User: A binder for this site on the bacterial growth inhibitor PemK has to cover exposed hydrophobic side chains while accommodating the charged ones around them. How do different swaps handle that problem?

The target sequence is: MPLPEPEVGLVISYAYLWRHEAEAGQEEGVKNRPCVIILSIQDQDGIKTVTVAPVTHTPPQDPETALEIPPRVKNHLGLDMERSWIVLNDLNVFAWPGFDLRPVPGAQGRYDYGFLPPALFSRAVKQLLTLRQKKRTKIQVRDQE

The starting minibinder is: GREELKELIKKYFAGQEKGQREVAKLDPDEEASSEDEVLNLLASIFLSIFIEDGLEEGEEIVEYRKNQ

Predicted structure:
């Protein structure tokens, strides 16, 4: 199957790299996880730079830093039944499609889970902007050469 | 820049008109922000990450995976 277009709100399967993993010397993420595309901006050469926020089963210590995905949305996207959060204070940036895009588990040839609902996406973006204004985000730029 | 972001937002909301109303119904207790509001939010985030110097104010943007 062809790769999806990197559109805002799309949930992709991605080998996400956390800041703490990077600081421990890791060059690749430990596991593949769902990630929400927040931004997709094309430069003059036609290259799209994508910013993603990861999904985790780890409840946030500070509720301001993450947004829970409702069970109905998780079921629609084909995510598992465990509680999940979109983490908004740790982001990855890369040139699409990069080297860390992964097939959705159990669905060879598909790289996305579908789109986040607009209301949930809007809440995530509002919460992310607040964290940016408070300078409470960590961003890893993945080398895509 | 800002014009490309506008196109992305328009595509996202256009998808809602044609085939993504089913996804919107999965979260009925919340109302979606307007297209213009979402555009302004994303533009502000873009500015903060790619235009403004957030690193000097306690935010760290670092590059990883140099030799893949």
């Amino acid at each position: 199957m062809p790769l999806p277009e990197p559109e805002v709100g799309l949930v992709i399967s991605y080998a996400y790299l956390w800041r703490h993993e990077a600081e421990a010397g890791q060059e690749e993420g430990v596991k593949n996880r769902p990630c929400v595309i927040i931004l997709s901006i094309q430069d003059q050469d036609g290259i799209k730079t994508v910013t993603v926020a990861p999904v985790t089963h780890t409840p946030p210590q500070d509720p301001e830093t993450a947004l829970e995905i409702p069970p109905r949305v998780k079921n629609h996207l084909g995510l598992d039944m465990e509680r999940s959060w979109i983490v908004l204070n740790d982001l990855n940036v890369f040139a699409w499609p990069g080297f860390d895009l992964r097939p959705v588990p159990g669905a060879q040839g598909r790289y996305d889970y579908g789109f986040l609902p607009p209301a949930l996406f809007s809440r995530a973006v509002k919460q992310l902007l607040t964290l940016r204004q408070k300078k409470r985000t960590k961003i890893q730029v993945r080398d895509q050469e | 820049g800002r014009e490309e972001l506008k196109e992305l937002i328009k595509k996202y909301f256009a998808g809602q008109e044609k085939g993504q109303r089913e996804v919107a119904k999965l979260d009925p207790d919340e109302e979606a922000s307007s297209e213009d509001e979402v555009l302004n939010l994303l533009a502000s985030i873009f500015l903060s990450i790619f235009i403004e110097d957030g690193l000097e104010e306690g935010e760290e943007i670092v590059e990883y995976r140099k030799n893949q």

Model: Every structure and outcome here is a computed prediction, and none comes from measurement. Each round makes swaps in the binder, starting from the best design so far, and only improvements carry forward.

User: The first round pairs I45K with E59H. In binder helix 2, I45 rests against target V125, L128 and L129, while E59 in helix 3 grazes target I139. What does the pair do to affinity?

Model: It lowers predicted affinity, leaving no reliable binding arrangement. Burying lysine's charge among hydrophobic residues is a plausible cause, though the swaps aren't separated.

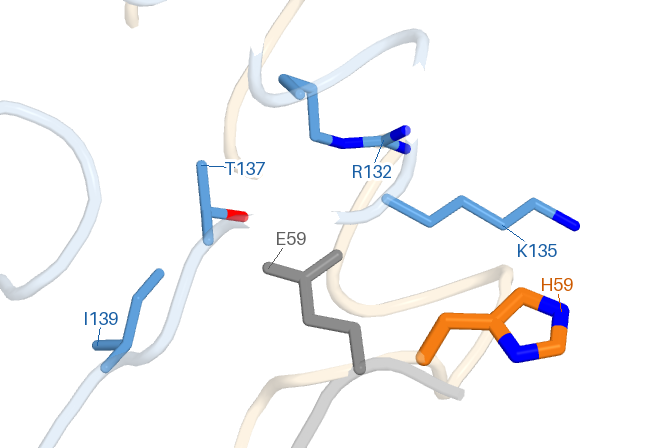
E59H is shown near target R132 and I139, with the old side chain gray, the new one orange and target residues blue. These views use one predicted model apiece and draw its polar contacts as dashes; the description keeps to bonds found in a majority of the models.

User: Binder loop residue D29 has no lasting target contact. Would binding be better or worse after D29T?

Model: Worse, the predictions suggest, with the binder's placement uncertain. The contacts don't explain this; perhaps aspartate helps shape the loop.

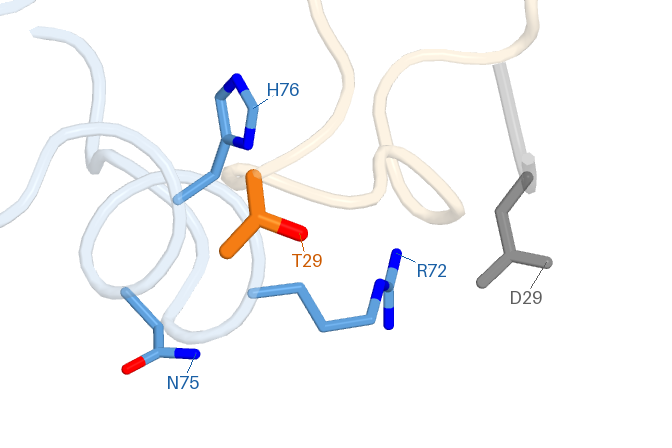
D29T is overlaid on the earlier pose near target R72, N75 and H76.

User: I49 in binder helix 2 lies against target R132 and I139. How should I49N rank against the best design so far?

Model: Below it in predicted binding, with no dependable pose. Polar asparagine probably covers that isoleucine and the arginine's hydrocarbon stem poorly.

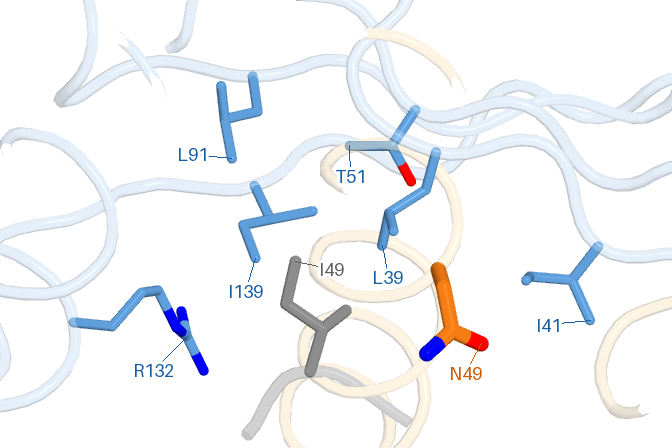
I49N is overlaid on the earlier pose near target L91, R132 and I139.

User: Binder S48, in helix 2, hydrogen-bonds to target R132, and binder E59 brushes target I139. True or false: S48Q with E59S would outperform the best design so far.

Model: False, it is predicted to underperform, and no clear docking emerges. Glutamine may be too long for serine's hydrogen-bond geometry, but either swap could be responsible.

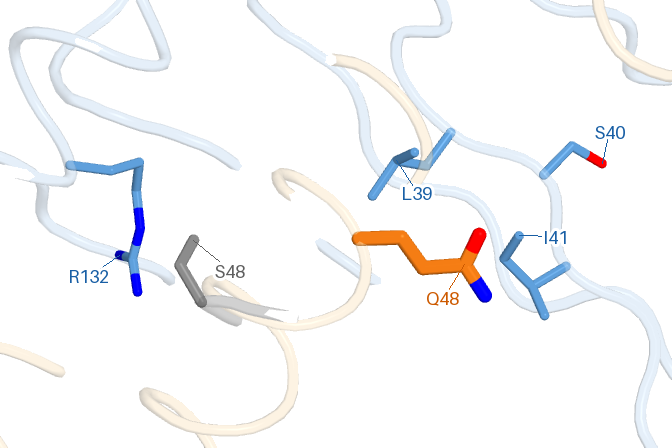
S48Q is overlaid on the earlier pose near target L39 and R132.

User: Y12 in binder helix 1 touches target V8, F115, P118 and F121 and hydrogen-bonds to the L116 backbone. Binder L42, in helix 2, meets target L39, F121 and V125. What do Y12L and L42F do to affinity?

Model: They lower it in the prediction, and the interface is unresolved. Leucine lacks tyrosine's ring and hydroxyl, while phenylalanine might crowd its neighbours; either could hurt.

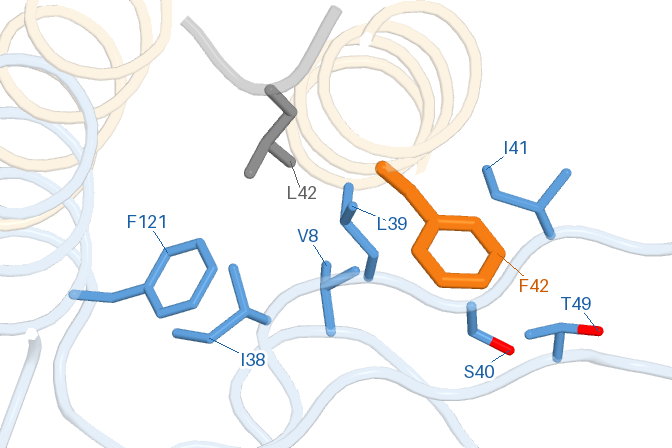
L42F is overlaid on the earlier pose near target V8, L39 and F121.

User: Binder L41, in helix 2, contacts target V125 and K126. Binder R65, in helix 3, forms salt bridges with target E28 and D100 but sits near R102 and R142. Is binding better or worse after L41Y with R65I?

Model: Worse, as modelled, without a trustworthy pose. Added bulk or lost salt bridges might unsettle this arrangement, but the pair cannot tell us about either swap alone.

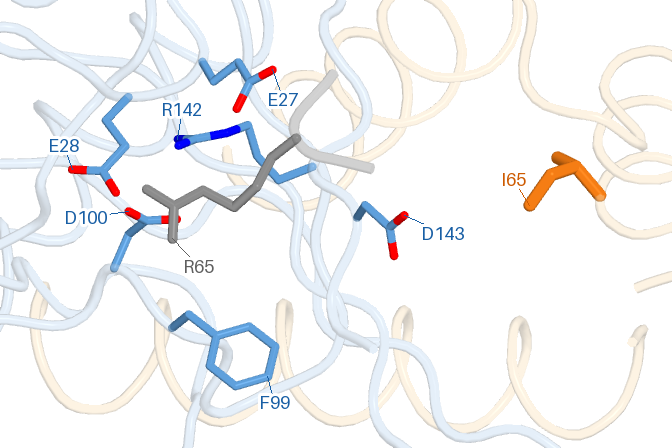
R65I is overlaid on the earlier pose near target E28, D100 and R142.

User: E37 in binder helix 2 forms a salt bridge with target K126, and binder E59 skims target I139. Where should E37Q with E59P rank?

Model: Below the best design so far in predicted binding, with no settled placement. Glutamine removes a charge and proline can disrupt a helix, so both are suspects.

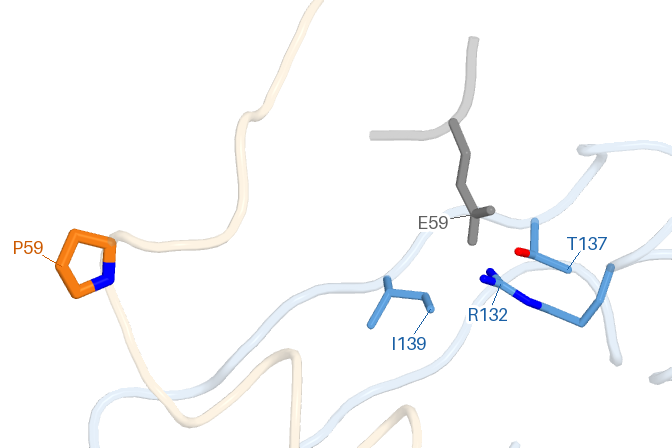
E59P is overlaid on the earlier pose near target T137 and I139.

User: Target K126 also hydrogen-bonds to binder loop residue S33. True or false: S33N with E37Q would beat the best design so far.

Model: False, it is expected to bind less well, and its contacts cannot be assigned. Both variants containing E37Q fall behind, which suggests, without proving, that the salt bridge helps the starting design.

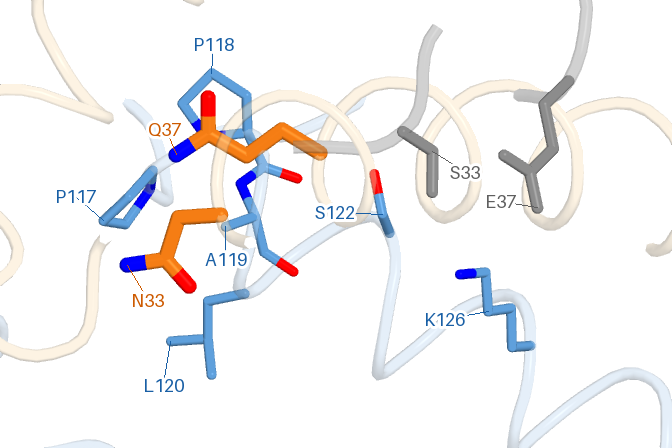
S33N and E37Q are overlaid on the earlier pose near target S122 and K126.

User: Binder S48 hydrogen-bonds to target R132, and Y64 in binder helix 3 leans on target A22 and Q140. What do S48N and Y64E do to affinity?

Model: Computed affinity drops, and no convincing complex forms. Trading an aromatic surface for a charge may cost packing, although S48N could contribute.

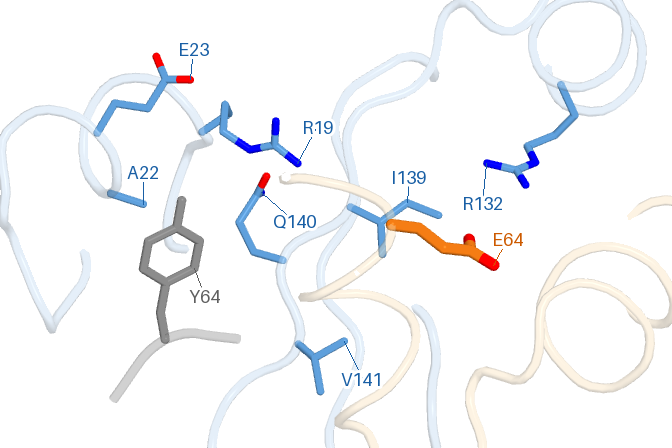
Y64E is overlaid on the earlier pose near target A22 and Q140.

User: E4 in binder helix 1 touches target Q42, and S44 in helix 2 touches target L129. Would binding be better or worse after E4N with S44M?

Model: Neither, it is predicted to be similar. Binder N4 loses the contact, while M44 keeps target L129. Both changes may be minor, or they may cancel.

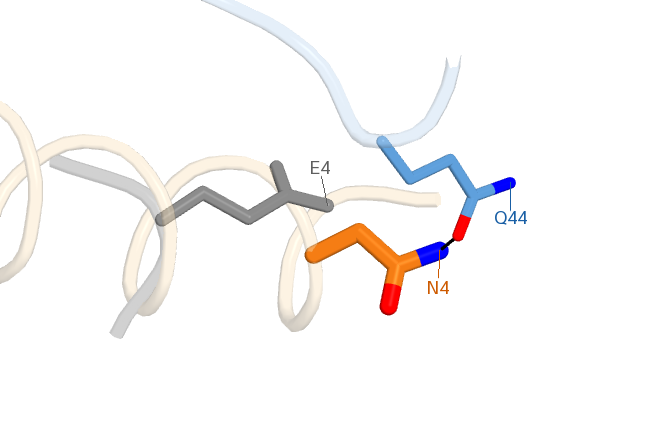
E4N is shown near target Q44, with the old binder laid onto the new pose.

User: Binder R65 has both salt bridges and positively charged neighbours on the target. How should R65T rank?

Model: Level in predicted binding, so the starting design stays. Binder T65 makes no persistent contact, and binder I45 gains target L39. The salt bridges seem to bring little net benefit, perhaps because nearby repulsion offsets them.

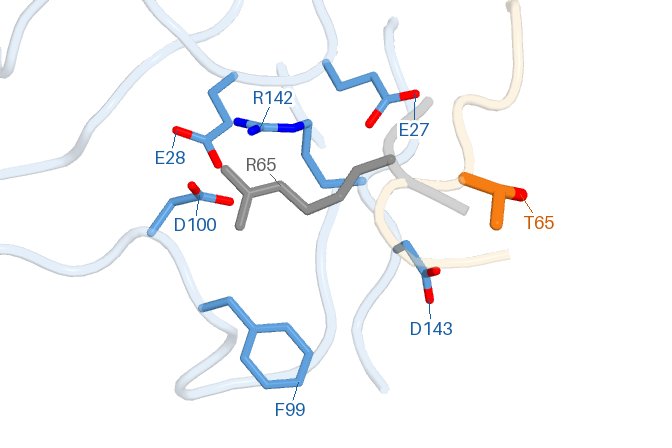
R65T is shown near target E28, D100 and R142.

User: True or false: R65I alone, replacing that same salt-bridging arginine, would outperform the best design so far.

Model: True, predicted binding is far better, and R65I carries forward. The pose shifts, bringing binder I65, Y12 and F13 onto target I41, and binder L26 onto target V73. Binder L42 and F46 lose target V125 and L39, respectively. Since threonine only ties, the gain probably comes from hydrophobic burial rather than simply removing the charge. The earlier loss alongside L41Y shows how one swap can mask another.

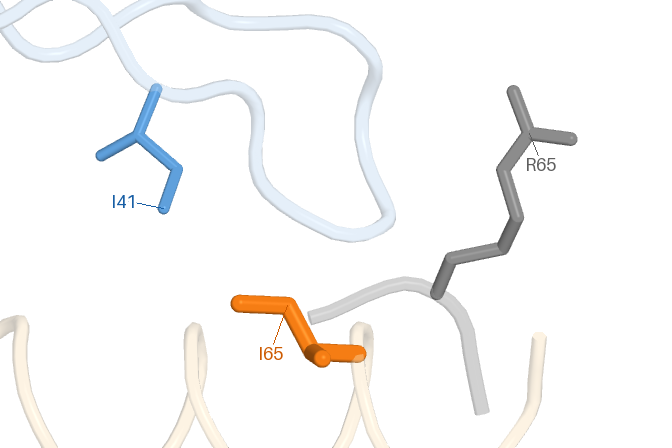
R65I is shown beside target I41, with the old binder laid onto the new pose.

User: In the binder loop, D27 now just reaches target R72, and S33 hydrogen-bonds to target K126. What do D27F and S33L do to affinity?

Model: They raise predicted affinity, and both are kept. Binder F27 nestles against target R72, V73, H76 and P117, taking over the last three from binder L26. Binder L33 meets target S122, and binder Q20 gains target F115 and P118. The ring plausibly suits this partly nonpolar patch better than aspartate, though its contribution isn't isolated.

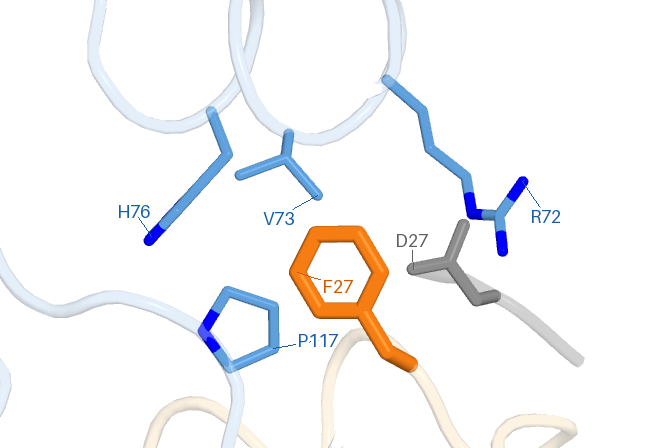
D27F is shown with target R72, V73, H76 and P117, with the old binder laid onto the new pose.

User: I9 in binder helix 1 has no regular target partner, while binder S44 contacts target L129. Better or worse after I9L with S44E?

Model: Better, by prediction, so both carry forward. Binder L9 lightly touches target I41, and binder E44 still lies against target L129. These contacts explain little; leucine and glutamate may help by favoring helices more than the residues they replace.

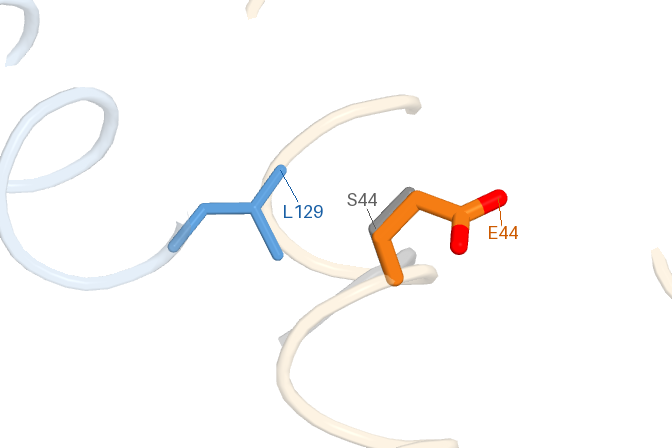
S44E is shown beside target L129.

User: E22 in binder helix 1 makes no consistent contact, while binder I45 sits among target L39, V125, L128 and L129. How should E22D with I45Q rank?

Model: Below the best design so far in modelled binding. Binder Q45 keeps those neighbours and hydrogen-bonds to the target's I38 backbone, but binder L42 and I49 lose target L39 and R132, respectively. As with lysine, burying a polar group here probably carries a cost, though aspartate could also weaken helix 1.

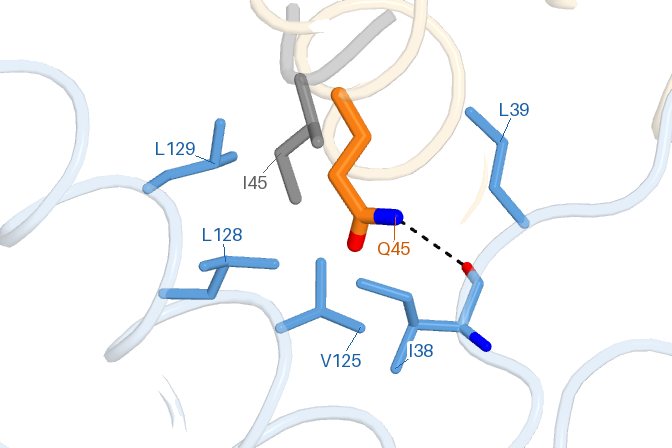
I45Q is shown among target I38, L39, V125, L128 and L129.

User: E17 in binder helix 1 lacks a stable contact, and E57 in helix 3 grazes target T49 and V141. True or false: E17M with E57Q would outperform the best design so far.

Model: True, it is predicted to bind better, and both swaps stay. Binder M17 brushes target V8, and binder Q57 meets target Q144. Binder Q16, V38 and I45 gain target E7, S122 and I38, respectively. Shedding negative charges may ease the approach to the target's nonpolar and acidic residues, but neither swap can take sole credit.

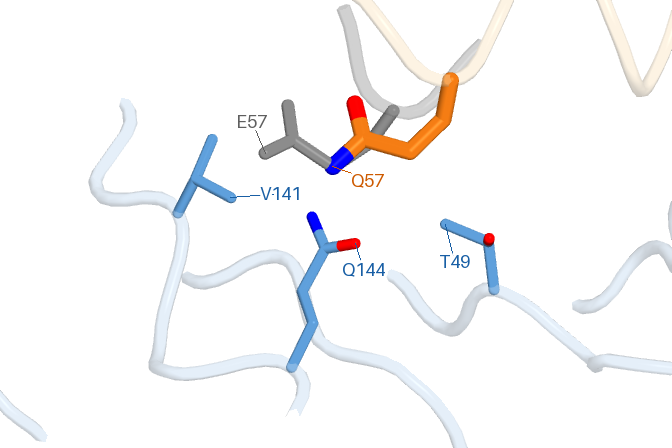
E57Q is shown with target T49, V141 and Q144.

User: V23 in binder helix 1 contacts target H76, F115 and P117, and binder L33 rests on target S122, hydrogen-bonding through its backbone. What do V23A and L33D do to affinity?

Model: Nothing meaningful; predicted affinity holds steady, and neither is kept. Binder A23 retains only target F115, while binder D33 hydrogen-bonds to target S122 and forms a salt bridge with K126. Binder D29 also pairs with target R72. Polar gains may balance lost packing.

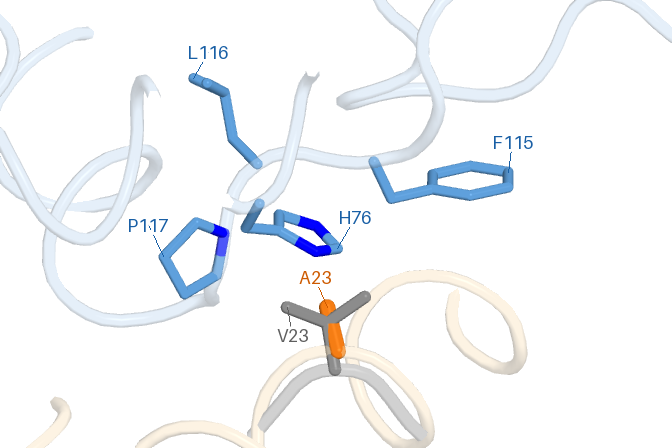
V23A is shown near target H76, F115 and P117.

User: Binder L41 still touches target V125 and K126, and binder S48 hydrogen-bonds to target R132 through backbone and side chain. Would binding be better or worse after L41Y with S48N?

Model: Neither, similar binding is expected, so the pair is dropped. Binder Y41 adds target L129, and binder N48 keeps the side-chain hydrogen bond but loses the backbone one. Binder I45 and F50 lose target I38 and V93, respectively. Both swaps appear in earlier losing pairs, so their effects may depend on the surrounding sequence.

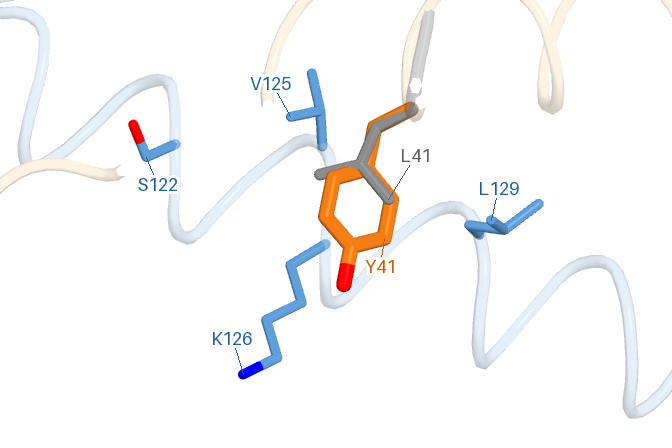
L41Y is shown with target V125, K126 and L129.

User: Which design comes out best overall?

Model: The one carrying I9L, E17M, D27F, S33L, S44E, E57Q and R65I. It has a confidently modelled interface and is predicted to bind far better than the start.

Its sequence is: GREELKELLKKYFAGQMKGQREVAKLFPDEEALSEDEVLNLLAEIFLSIFIEDGLEQGEEIVEYIKNQ

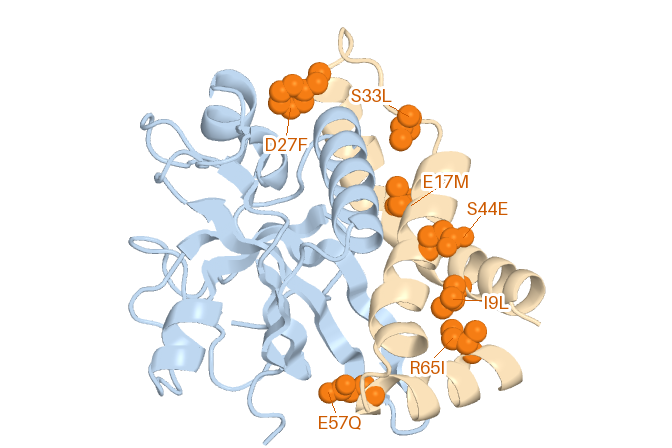
The final complex shows the target in pale blue and the binder in pale orange, with side chains that differ from the start as orange spheres.

User: What does PemK want from a binder?

Model: The predictions favor a hydrophobic face on binder helix 2, where L42, I45, F46, I49 and F50 cover target L39, F121, V125, L128, L129 and I139. They also favor enclosing target I41 with binder Y12, F13 and I65; that isoleucine gives the clearest gain from a single swap. With less certainty, they favor an aromatic ring at binder position 27, against target V73, H76 and P117, and uncharged residues at binder positions 17 and 57.

Polar side chains fit where they have partners: binder S48 and D53 with target R132, and binder Q16 and Q20 with the target's V8 backbone. The predictions argue against polar or charged residues at binder positions 45 and 49, against threonine at 29, and against relying on salt bridges that sit beside like charges.